# Side-chain swaps in an antibody Fv against a HicB family antitoxin

Target, a type II toxin-antitoxin system HicB family antitoxin: MPKHYQLTAIIEREGDAYVALCPELDVASQGDTIEQARENLKEALQLFLEEASSVEIQERLHDEVLITRLDIAV

Starting Fv: VH: QVQLVESGPEMRKPGESLKISCKTSGYTSTYYIFAWVRQLPGKGLQWMGIIESWSGNTRYHPSVQGHVTMSTDSSLTTAYLQWSSLKASDTGIYYCARRNLTGEALGTLDSWGQGTLVTVSS VL: DIQLTQSPDSLAVSLGERATINCKSSQSLLYESVGKNGLAWYQHKSGQPPKLLFFWASIRASGVSDRFSGSGSGTDFTLTIDNLQAEDVALYYCQHSGFFSGNFGQGTKLEIK

Modelled complex:
Amino acid sequence: MPKHYQLTAIIEREGDAYVALCPELDVASQGDTIEQARENLKEALQLFLEEASSVEIQERLHDEVLITRLDIAV
Amino acid sequence: QVQLVESGPEMRKPGESLKISCKTSGYTSTYYIFAWVRQLPGKGLQWMGIIESWSGNTRYHPSVQGHVTMSTDSSLTTAYLQWSSLKASDTGIYYCARRNLTGEALGTLDSWGQGTLVTVSS
Amino acid sequence: DIQLTQSPDSLAVSLGERATINCKSSQSLLYESVGKNGLAWYQHKSGQPPKLLFFWASIRASGVSDRFSGSGSGTDFTLTIDNLQAEDVALYYCQHSGFFSGNFGQGTKLEIK
Repeated sequence: MPKHYQLTAIIEREGDAYVALCPELDVASQGDTIEQARENLKEALQLFLEEASSVEIQERLHDEVLITRLDIAV
Repeated sequence: QVQLVESGPEMRKPGESLKISCKTSGYTSTYYIFAWVRQLPGKGLQWMGIIESWSGNTRYHPSVQGHVTMSTDSSLTTAYLQWSSLKASDTGIYYCARRNLTGEALGTLDSWGQGTLVTVSS
Repeated sequence: DIQLTQSPDSLAVSLGERATINCKSSQSLLYESVGKNGLAWYQHKSGQPPKLLFFWASIRASGVSDRFSGSGSGTDFTLTIDNLQAEDVALYYCQHSGFFSGNFGQGTKLEIK
């Protein structure tokens, strides 16, 4: 059975392209569309997880991750 | 069109320090990965390692771990390779290359600098 | 640490003939999660930086002639150059194109016979 991970993708527009970042592992990728950037990040994460030591992976992962947006007035 | 321009040739004596550079142009992303690859006299291409601009994370080949330092200046899109104490055996050509961050070619070196000749002799 | 061994170290081939370069890795280069082999080929001509020829073992990079082909899986890989031309004289390298690792083979020198 393959090992499964739940990881975060944060996708932003940068110029005419998109950057996808996985903050847990500091892995990034790019694509011309949101979907392409997401798929490229997934591939990069798969390579990362096959090569990285289990100790390195466990040191970065957290049991609970909450993602939200804040409305800040200034 | 991404271009990588490396700093010019260097001559040094053993024990001296050196910092060489690789500047990108034609690309405005703040997210880039640089690899360093060297060719020593009479040898083939040798992988030295990578640095990620967004994290500062590095991975060195064991043969250069502790001997060189890789760094970046993300505001200028420049990568650096640095020795605190050069050895005569460091003589060679040092290439910077950009590791592909997009598409199916992930992990490949698709853009290369022209190479920096480093000569270390007494 | 993954070691790549190319064979032969050098070869001479007549114009118009086929050149074959082999690369053998000490471990499988197959990434099971993506079903692809992390193997790239490069051409390095004197006075120029290296040029990417293939990635994922068999996918041709942009601007590479269709006379070149890459094949193989696991630990055994092949670069083939059909209808050899004078401009193909170069050193050829295989590389493990991993996430952290990028070791090269020792190189193969290709000459015109």

Binder residues are marked HC (heavy chain) or LC (light chain) and numbered sequentially along each chain; unmarked residues belong to the target. All structures and binding effects here come from computation, not measurement.

The site has two parts. Its strands carry E14, V19 and the stretch from D26 to Q30, and mostly face the HC. Its helices mostly face the LC and set hydrophobic A44, L47 and F48 among acidic E43, E50 and E51, with E56 and R60 farther along. Each mutant is built on the running best, initially the starting Fv.

## HC S29H

The model says HC S29H weakens the interface. Serine hydrogen-bonds to E14 and Q30, whereas histidine only rests against them. A small hydroxyl probably fits this polar spot better than a ring.

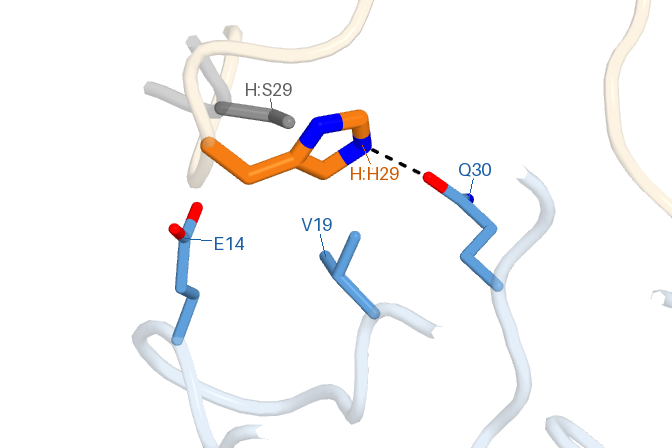
HC S29H, with the old side chain in gray, the new in orange, and target E14, V19 and Q30 in blue. Only one of the repeated predictions is pictured each time, with dashes for its possible hydrogen bonds; a bond that most other predictions lack is treated as absent in the text.

## LC F99Y

With LC F99Y, predicted binding improves on the running best. Either ring lies against V27, L47 and F48 while the backbone bonds to E51. Nearby LC S101 gains hydrogen bonds to E51, which may help, though the added hydroxyl has no evident partner. The swap is carried forward.

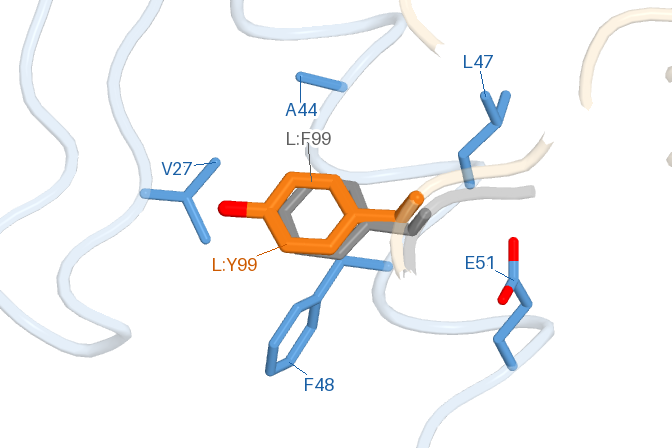
LC F99Y among target V27, A44, L47, F48 and E51.

## HC R59H

The binder with HC R59H is expected to bind about as avidly as the running best. Arginine's salt bridge to E56 disappears and histidine finds no lasting partner, so that bridge seems dispensable here. The swap is not kept.

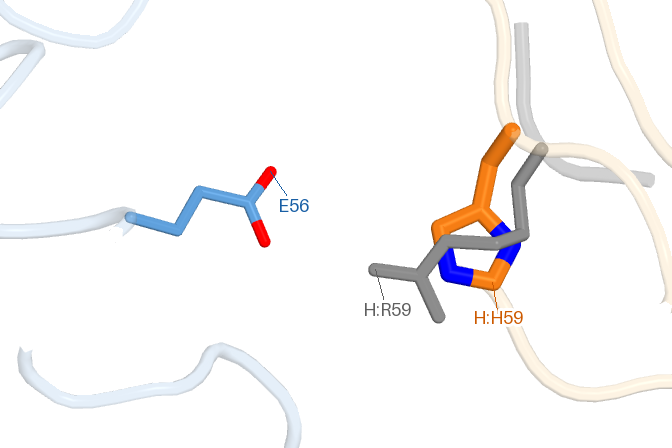
HC R59H beside target E56.

## HC N57Y, LC V34S and LC W56Y

The modelled interaction between the target and this mutant suffers. LC V34 loses its packing against E43, Q46 and L47, and LC Y56 fails to cover L47 as tryptophan does. HC N57 leans on R60, which tyrosine only grazes. Reduced nonpolar cover of the helix is a plausible cause, but the swaps cannot be separated.

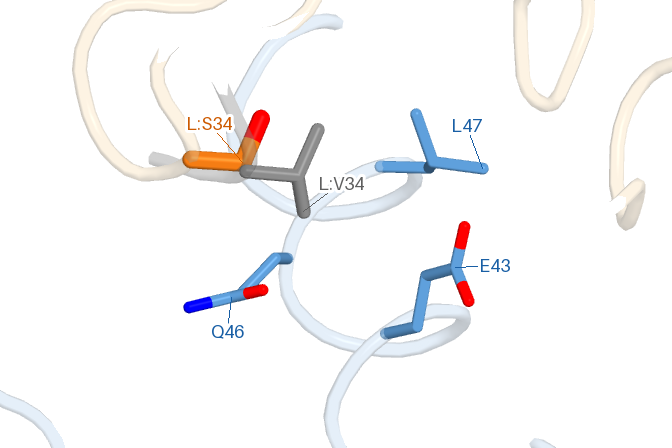
LC V34S with target E43, Q46 and L47.

## HC E104G, HC L106I and LC Y31F

The predicted affinity conferred by these swaps roughly equals that of the running best. HC 104 hardly reaches E43 in either form, and HC I106 preserves leucine's contact with A44 and L47. LC F31 gives up a hydrogen bond to E51 but still lies across L47, E50 and E51. These largely conservative contacts appear tolerated, though no swap is kept.

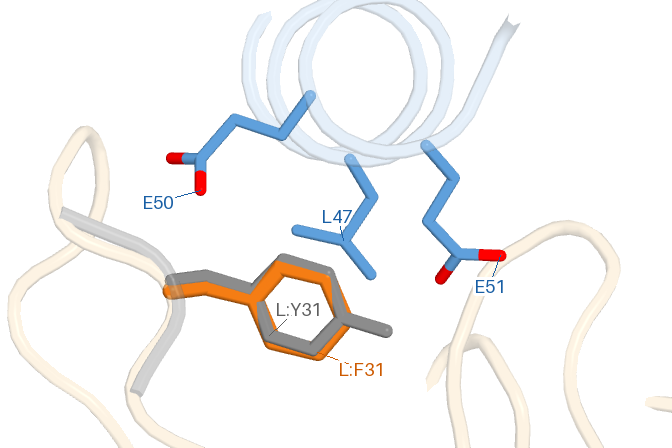
LC Y31F with target L47, E50 and E51.

## HC I33T, HC N57H and LC Y31F

The model says this trio strengthens the interface. HC H57 retains asparagine's contact with R60 and adds packing and a hydrogen bond to D26. HC 33 stays off the target, and LC F31 again sheds its bond to E51, as does LC S101. Histidine, a compact ring able to donate a hydrogen bond to a carboxylate, offers a possible explanation, but it is not tested alone. All three swaps join the running best.

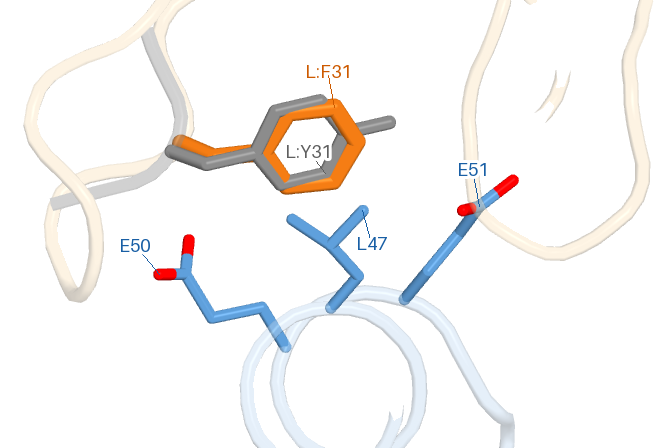
LC Y31F beside target L47, E50 and E51.

## HC H57Y, LC E32K and LC W56V

Relative to the running best, computed binding deteriorates. HC Y57 bonds to E56 but abandons D26, and the small LC V56 no longer reaches L47. LC K32 keeps only the existing backbone bond to E50: placing a positive charge near an acidic helix does not guarantee a salt bridge.

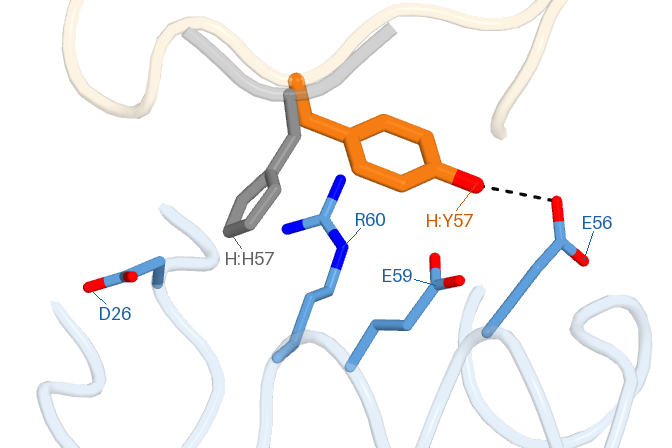
HC H57Y with target D26, E56, E59 and R60.

## LC Y99F

The binder with LC Y99F is predicted to bind less avidly than the running best. Phenylalanine keeps the ring's contacts and even reaches R60, while LC S33 loses packing against E50. These contacts explain little, but single swaps in both directions now favor tyrosine.

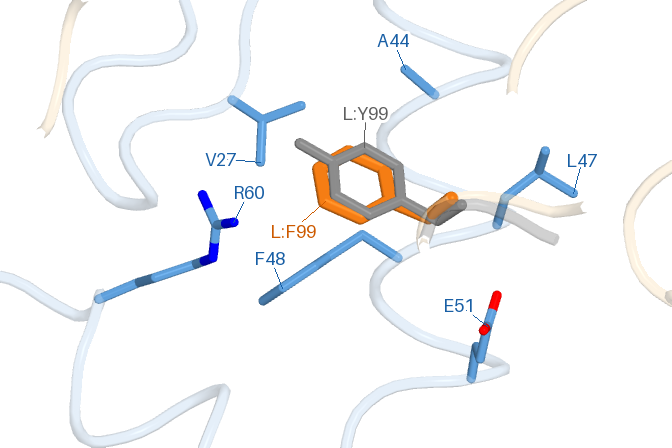
LC Y99F among target V27, A44, L47, F48, E51 and R60.

## LC E32N, LC S33N and LC Y99L

The modelled interaction suffers greatly. LC L99 holds L47 and F48 but lets go of V27 and A44, suggesting that leucine cannot span the patch as a ring does. The side-chain bond to E50 moves from LC 33 to LC N32, while LC N33 bonds to the Q46 backbone. Farther away, the bridge from HC E52 to R60 and the bond from HC H57 to D26 both break.

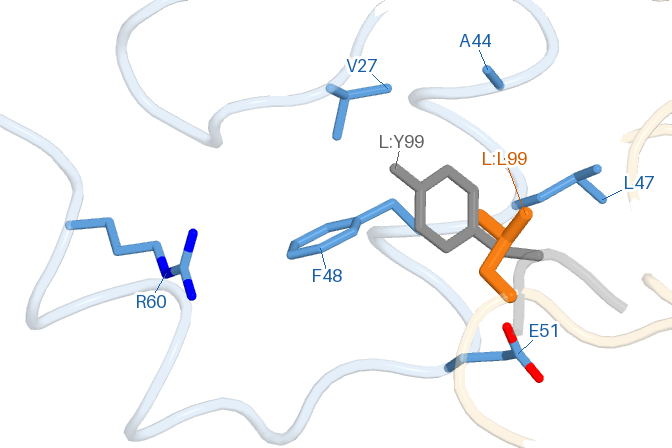
LC Y99L with target V27, A44, L47 and F48.

## HC E52Q, LC F31T and LC Y99M

This mutant's predicted affinity trails that of the running best. Neutral HC Q52 trades the R60 salt bridge for hydrogen bonds to D26. LC T31 no longer covers E51, and LC M99, like leucine, misses V27 and A44. The new polar contacts apparently do not make up for losing two rings and a charge pair.

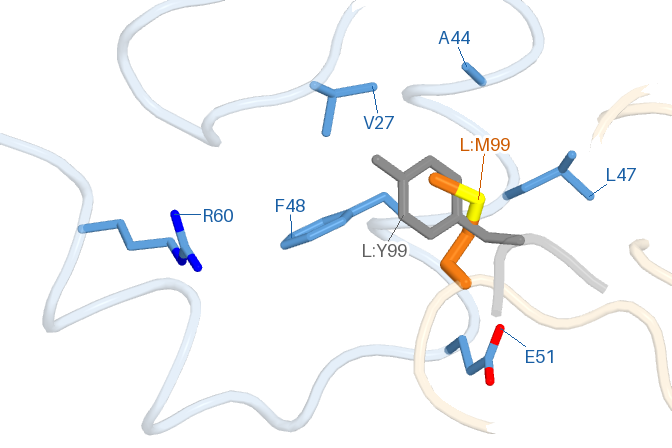
LC Y99M with target V27, A44, L47, F48 and E51.

## HC Y27R, HC R59G, LC G98K and LC F100Y

The model says these swaps weaken the interface severely. HC R27 loses tyrosine's bond to Q30, and HC G59 removes the bridges that arginine now makes to both E51 and E56. LC K98 settles against E51 without a salt bridge, while LC Y100 keeps F48 but leaves E51 and A52. HC E52 also parts from R60, and HC H57 loses its D26 bond, so the damage may lie partly beyond the swapped positions.

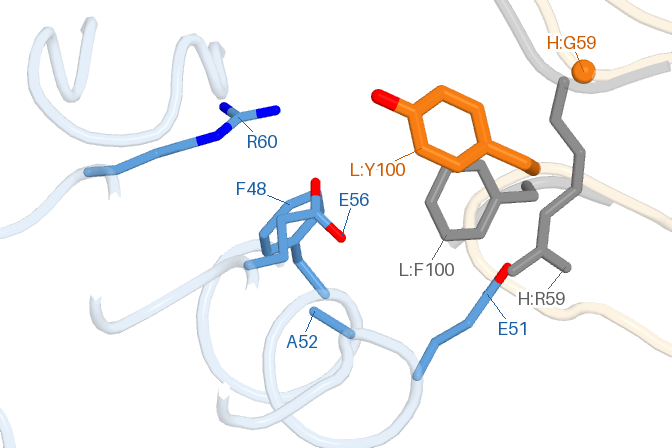
LC F100Y and HC R59G with target F48, E51, A52, E56 and R60.

## HC R59K, HC T102E, LC S33R and LC F100W

Against the running best, predicted binding deteriorates sharply. HC K59 keeps arginine's charge but neither salt bridge. HC E102 presses on Q30, which threonine only skims, and sits near D32, where like charges probably repel. LC R33 loses serine's hydrogen bonds to E50, and LC W100 keeps F48 but leaves A52. Again HC E52 releases R60 and HC H57 loses its D26 bond.

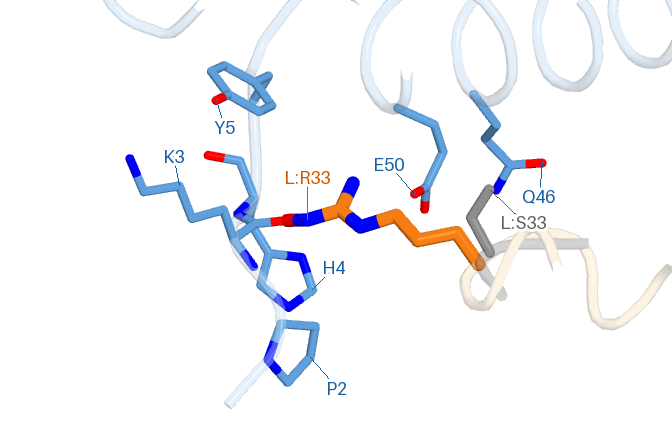
LC S33R with target Q46, E50 and the segment from P2 to Y5.

## HC Y31F, HC S55K, HC H57M and LC S33T

This binder is expected to bind far less avidly than the running best. HC F31 still covers V19 and A28, HC K55 adds a bond to the P23 backbone, and LC T33 keeps the E50 bonds with less packing. However, HC M57 cannot replace histidine's bond to D26, and neighboring HC W54 loses its hold on the D26 backbone, V27 and A28. A looser grip on this strand may account for the drop.

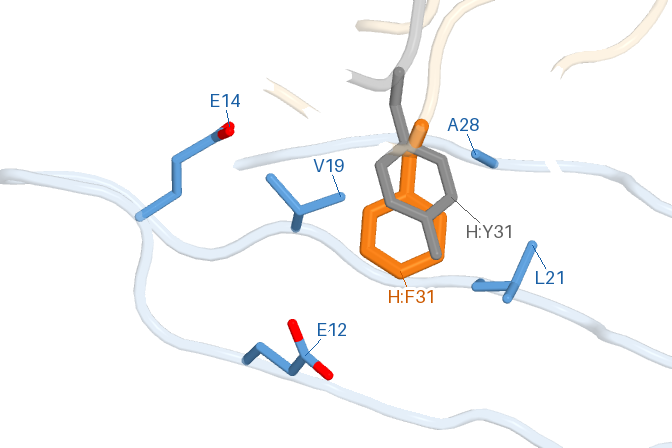
HC Y31F with target E12, E14, V19, L21 and A28.

## HC H57R, HC A105S, HC L106G and LC Y99F

The computed interaction suffers heavily. HC R57 forms a salt bridge with D26 but brings its positive charge close to R60. HC G106 has no side chain to lay against A44 and L47, and HC L101 loses its backbone bonds to S29 and Q30, perhaps because glycine loosens the loop. HC 105 remains out of contact, and LC Y99F is already unfavorable on its own.

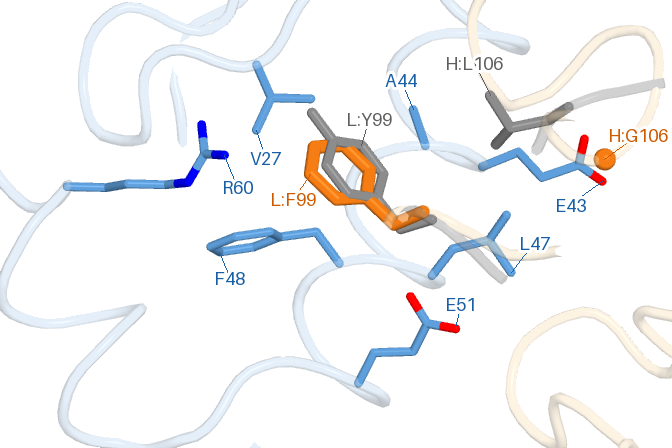
LC Y99F and HC L106G with target V27, E43, A44, L47 and F48.

## HC Y31N

The predicted affinity conferred by HC Y31N trails that of the running best. Tyrosine covers V19 and A28, whereas asparagine reaches only V19. HC L101 also loses its packing and backbone pairing with Q30. A broad ring seems to suit these nonpolar strand residues better than a short amide.

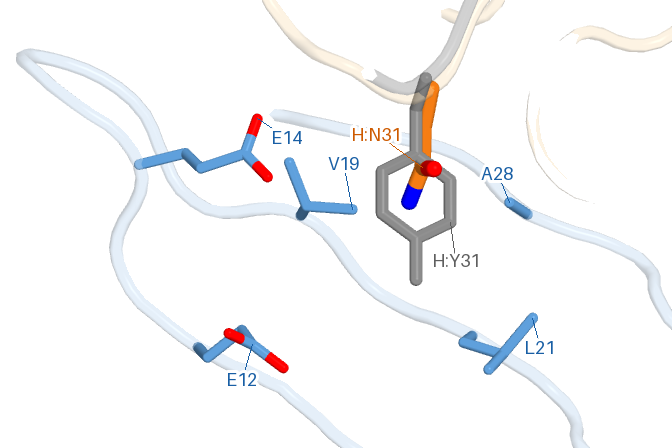
HC Y31N with target V19, L21 and A28.

## HC H57N, LC F31Y and LC Y99F

The model says these reversions weaken the interface. LC Y31 regains its bond to E51, but HC N57 only brushes D26 and R60, and LC F99 slips off L47. This mutant differs from the start only by HC I33T, so that swap alone does not reproduce the predicted gains so far.

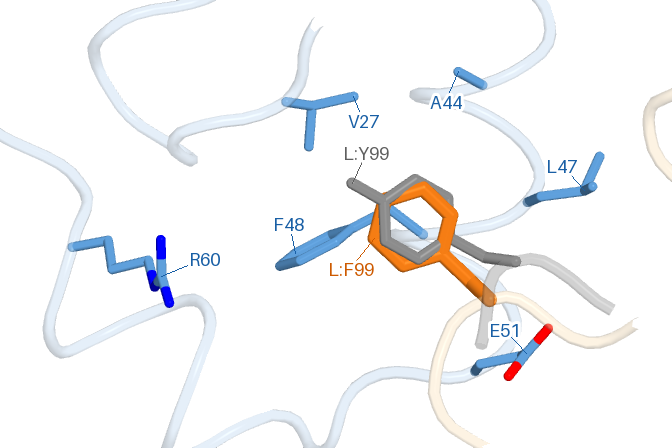
LC Y99F with target V27, A44, L47, F48 and E51.

## HC Y32N, HC R99A, LC V34T and LC F100I

Relative to the running best, predicted binding improves. Neither HC position has a lasting target contact before or after. LC T34 keeps Q46 but leaves L47, and LC I100 gives up phenylalanine's packing against F48, E51 and A52.

The one gain is a hydrogen bond from the LC Y99 hydroxyl to the A28 backbone. Smaller side chains may let the loops settle differently, but with several contacts lost, the interface does not fully explain the result. All four swaps are carried forward together.

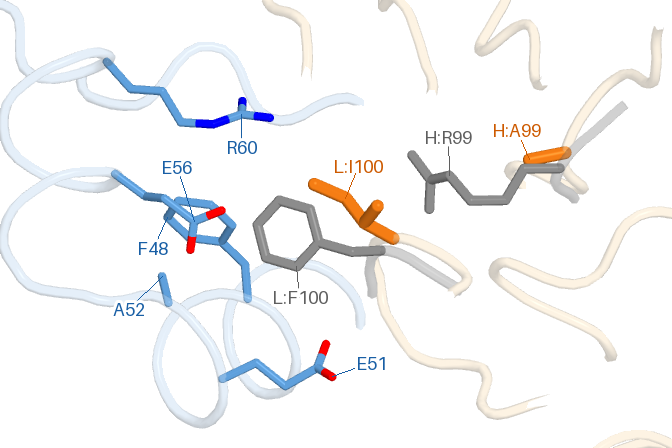
LC F100I and HC R99A with target F48, E51, A52, E56 and R60.

## HC T30Y, HC L106F and LC Y99M

The binder with these swaps is expected to bind less avidly than the running best. HC Y30 loses threonine's side-chain bond to E14, and HC F106 keeps A44 while shifting from E43 to S29. LC M99 forfeits V27, A44 and the bond to A28. Renewed contact between LC I100 and both F48 and E51 apparently fails to compensate.

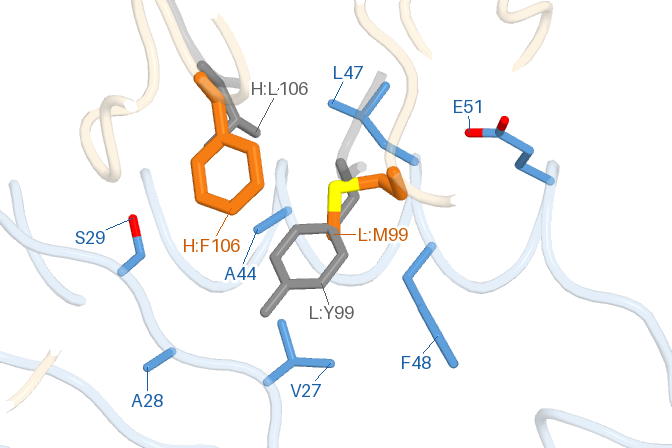
LC Y99M and HC L106F with target V27, A28, S29, A44, L47 and F48.

## The overall best design

The best design carries HC Y32N, I33T, N57H and R99A together with LC Y31F, V34T, F99Y and F100I. Its predicted binding is far better than that of the starting Fv, and its interface is modelled with confidence.

Final Fv: VH: QVQLVESGPEMRKPGESLKISCKTSGYTSTYNTFAWVRQLPGKGLQWMGIIESWSGHTRYHPSVQGHVTMSTDSSLTTAYLQWSSLKASDTGIYYCARANLTGEALGTLDSWGQGTLVTVSS VL: DIQLTQSPDSLAVSLGERATINCKSSQSLLFESTGKNGLAWYQHKSGQPPKLLFFWASIRASGVSDRFSGSGSGTDFTLTIDNLQAEDVALYYCQHSGYISGNFGQGTKLEIK

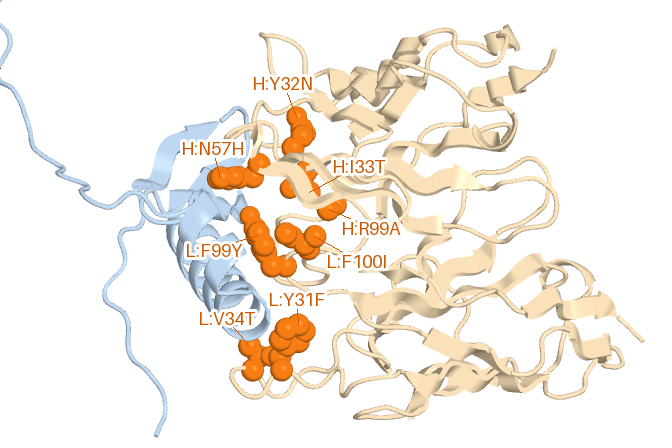
The final complex, with the target in pale blue, the binder in pale orange and side chains that differ from the start as orange spheres.

## What this target wants from a binder

The predictions most clearly favor tyrosine at LC 99, where the ring spans V27, A44, L47 and F48 and the hydroxyl can reach the A28 backbone. Single swaps also favor serine over histidine at HC 29, between E14 and Q30, and tyrosine over asparagine at HC 31, above V19 and A28.

The remaining preferences rest on combined swaps and modelled contacts, so they are less certain. Along the strands, the favored designs bond HC T30 to E14, HC W54 and HC H57 to D26, and the HC L101 backbone to Q30. Along the helices, they keep an aliphatic side chain at HC 106, rings at LC 31 and LC 56 over L47, a small hydroxyl at LC 33 for E50, and an acid at HC 52 opposite R60. The salt bridge from HC R59 to E56 and the ring at LC 100 appear more negotiable.

The predictions disfavor mutants with leucine or methionine at LC 99, glycine at HC 106, or a new charge beside a like charge at D32 or R60. They also warn against swaps that displace their neighbors: every large predicted loss comes with broken hydrogen bonds between unchanged binder residues and the strand from D26 to Q30.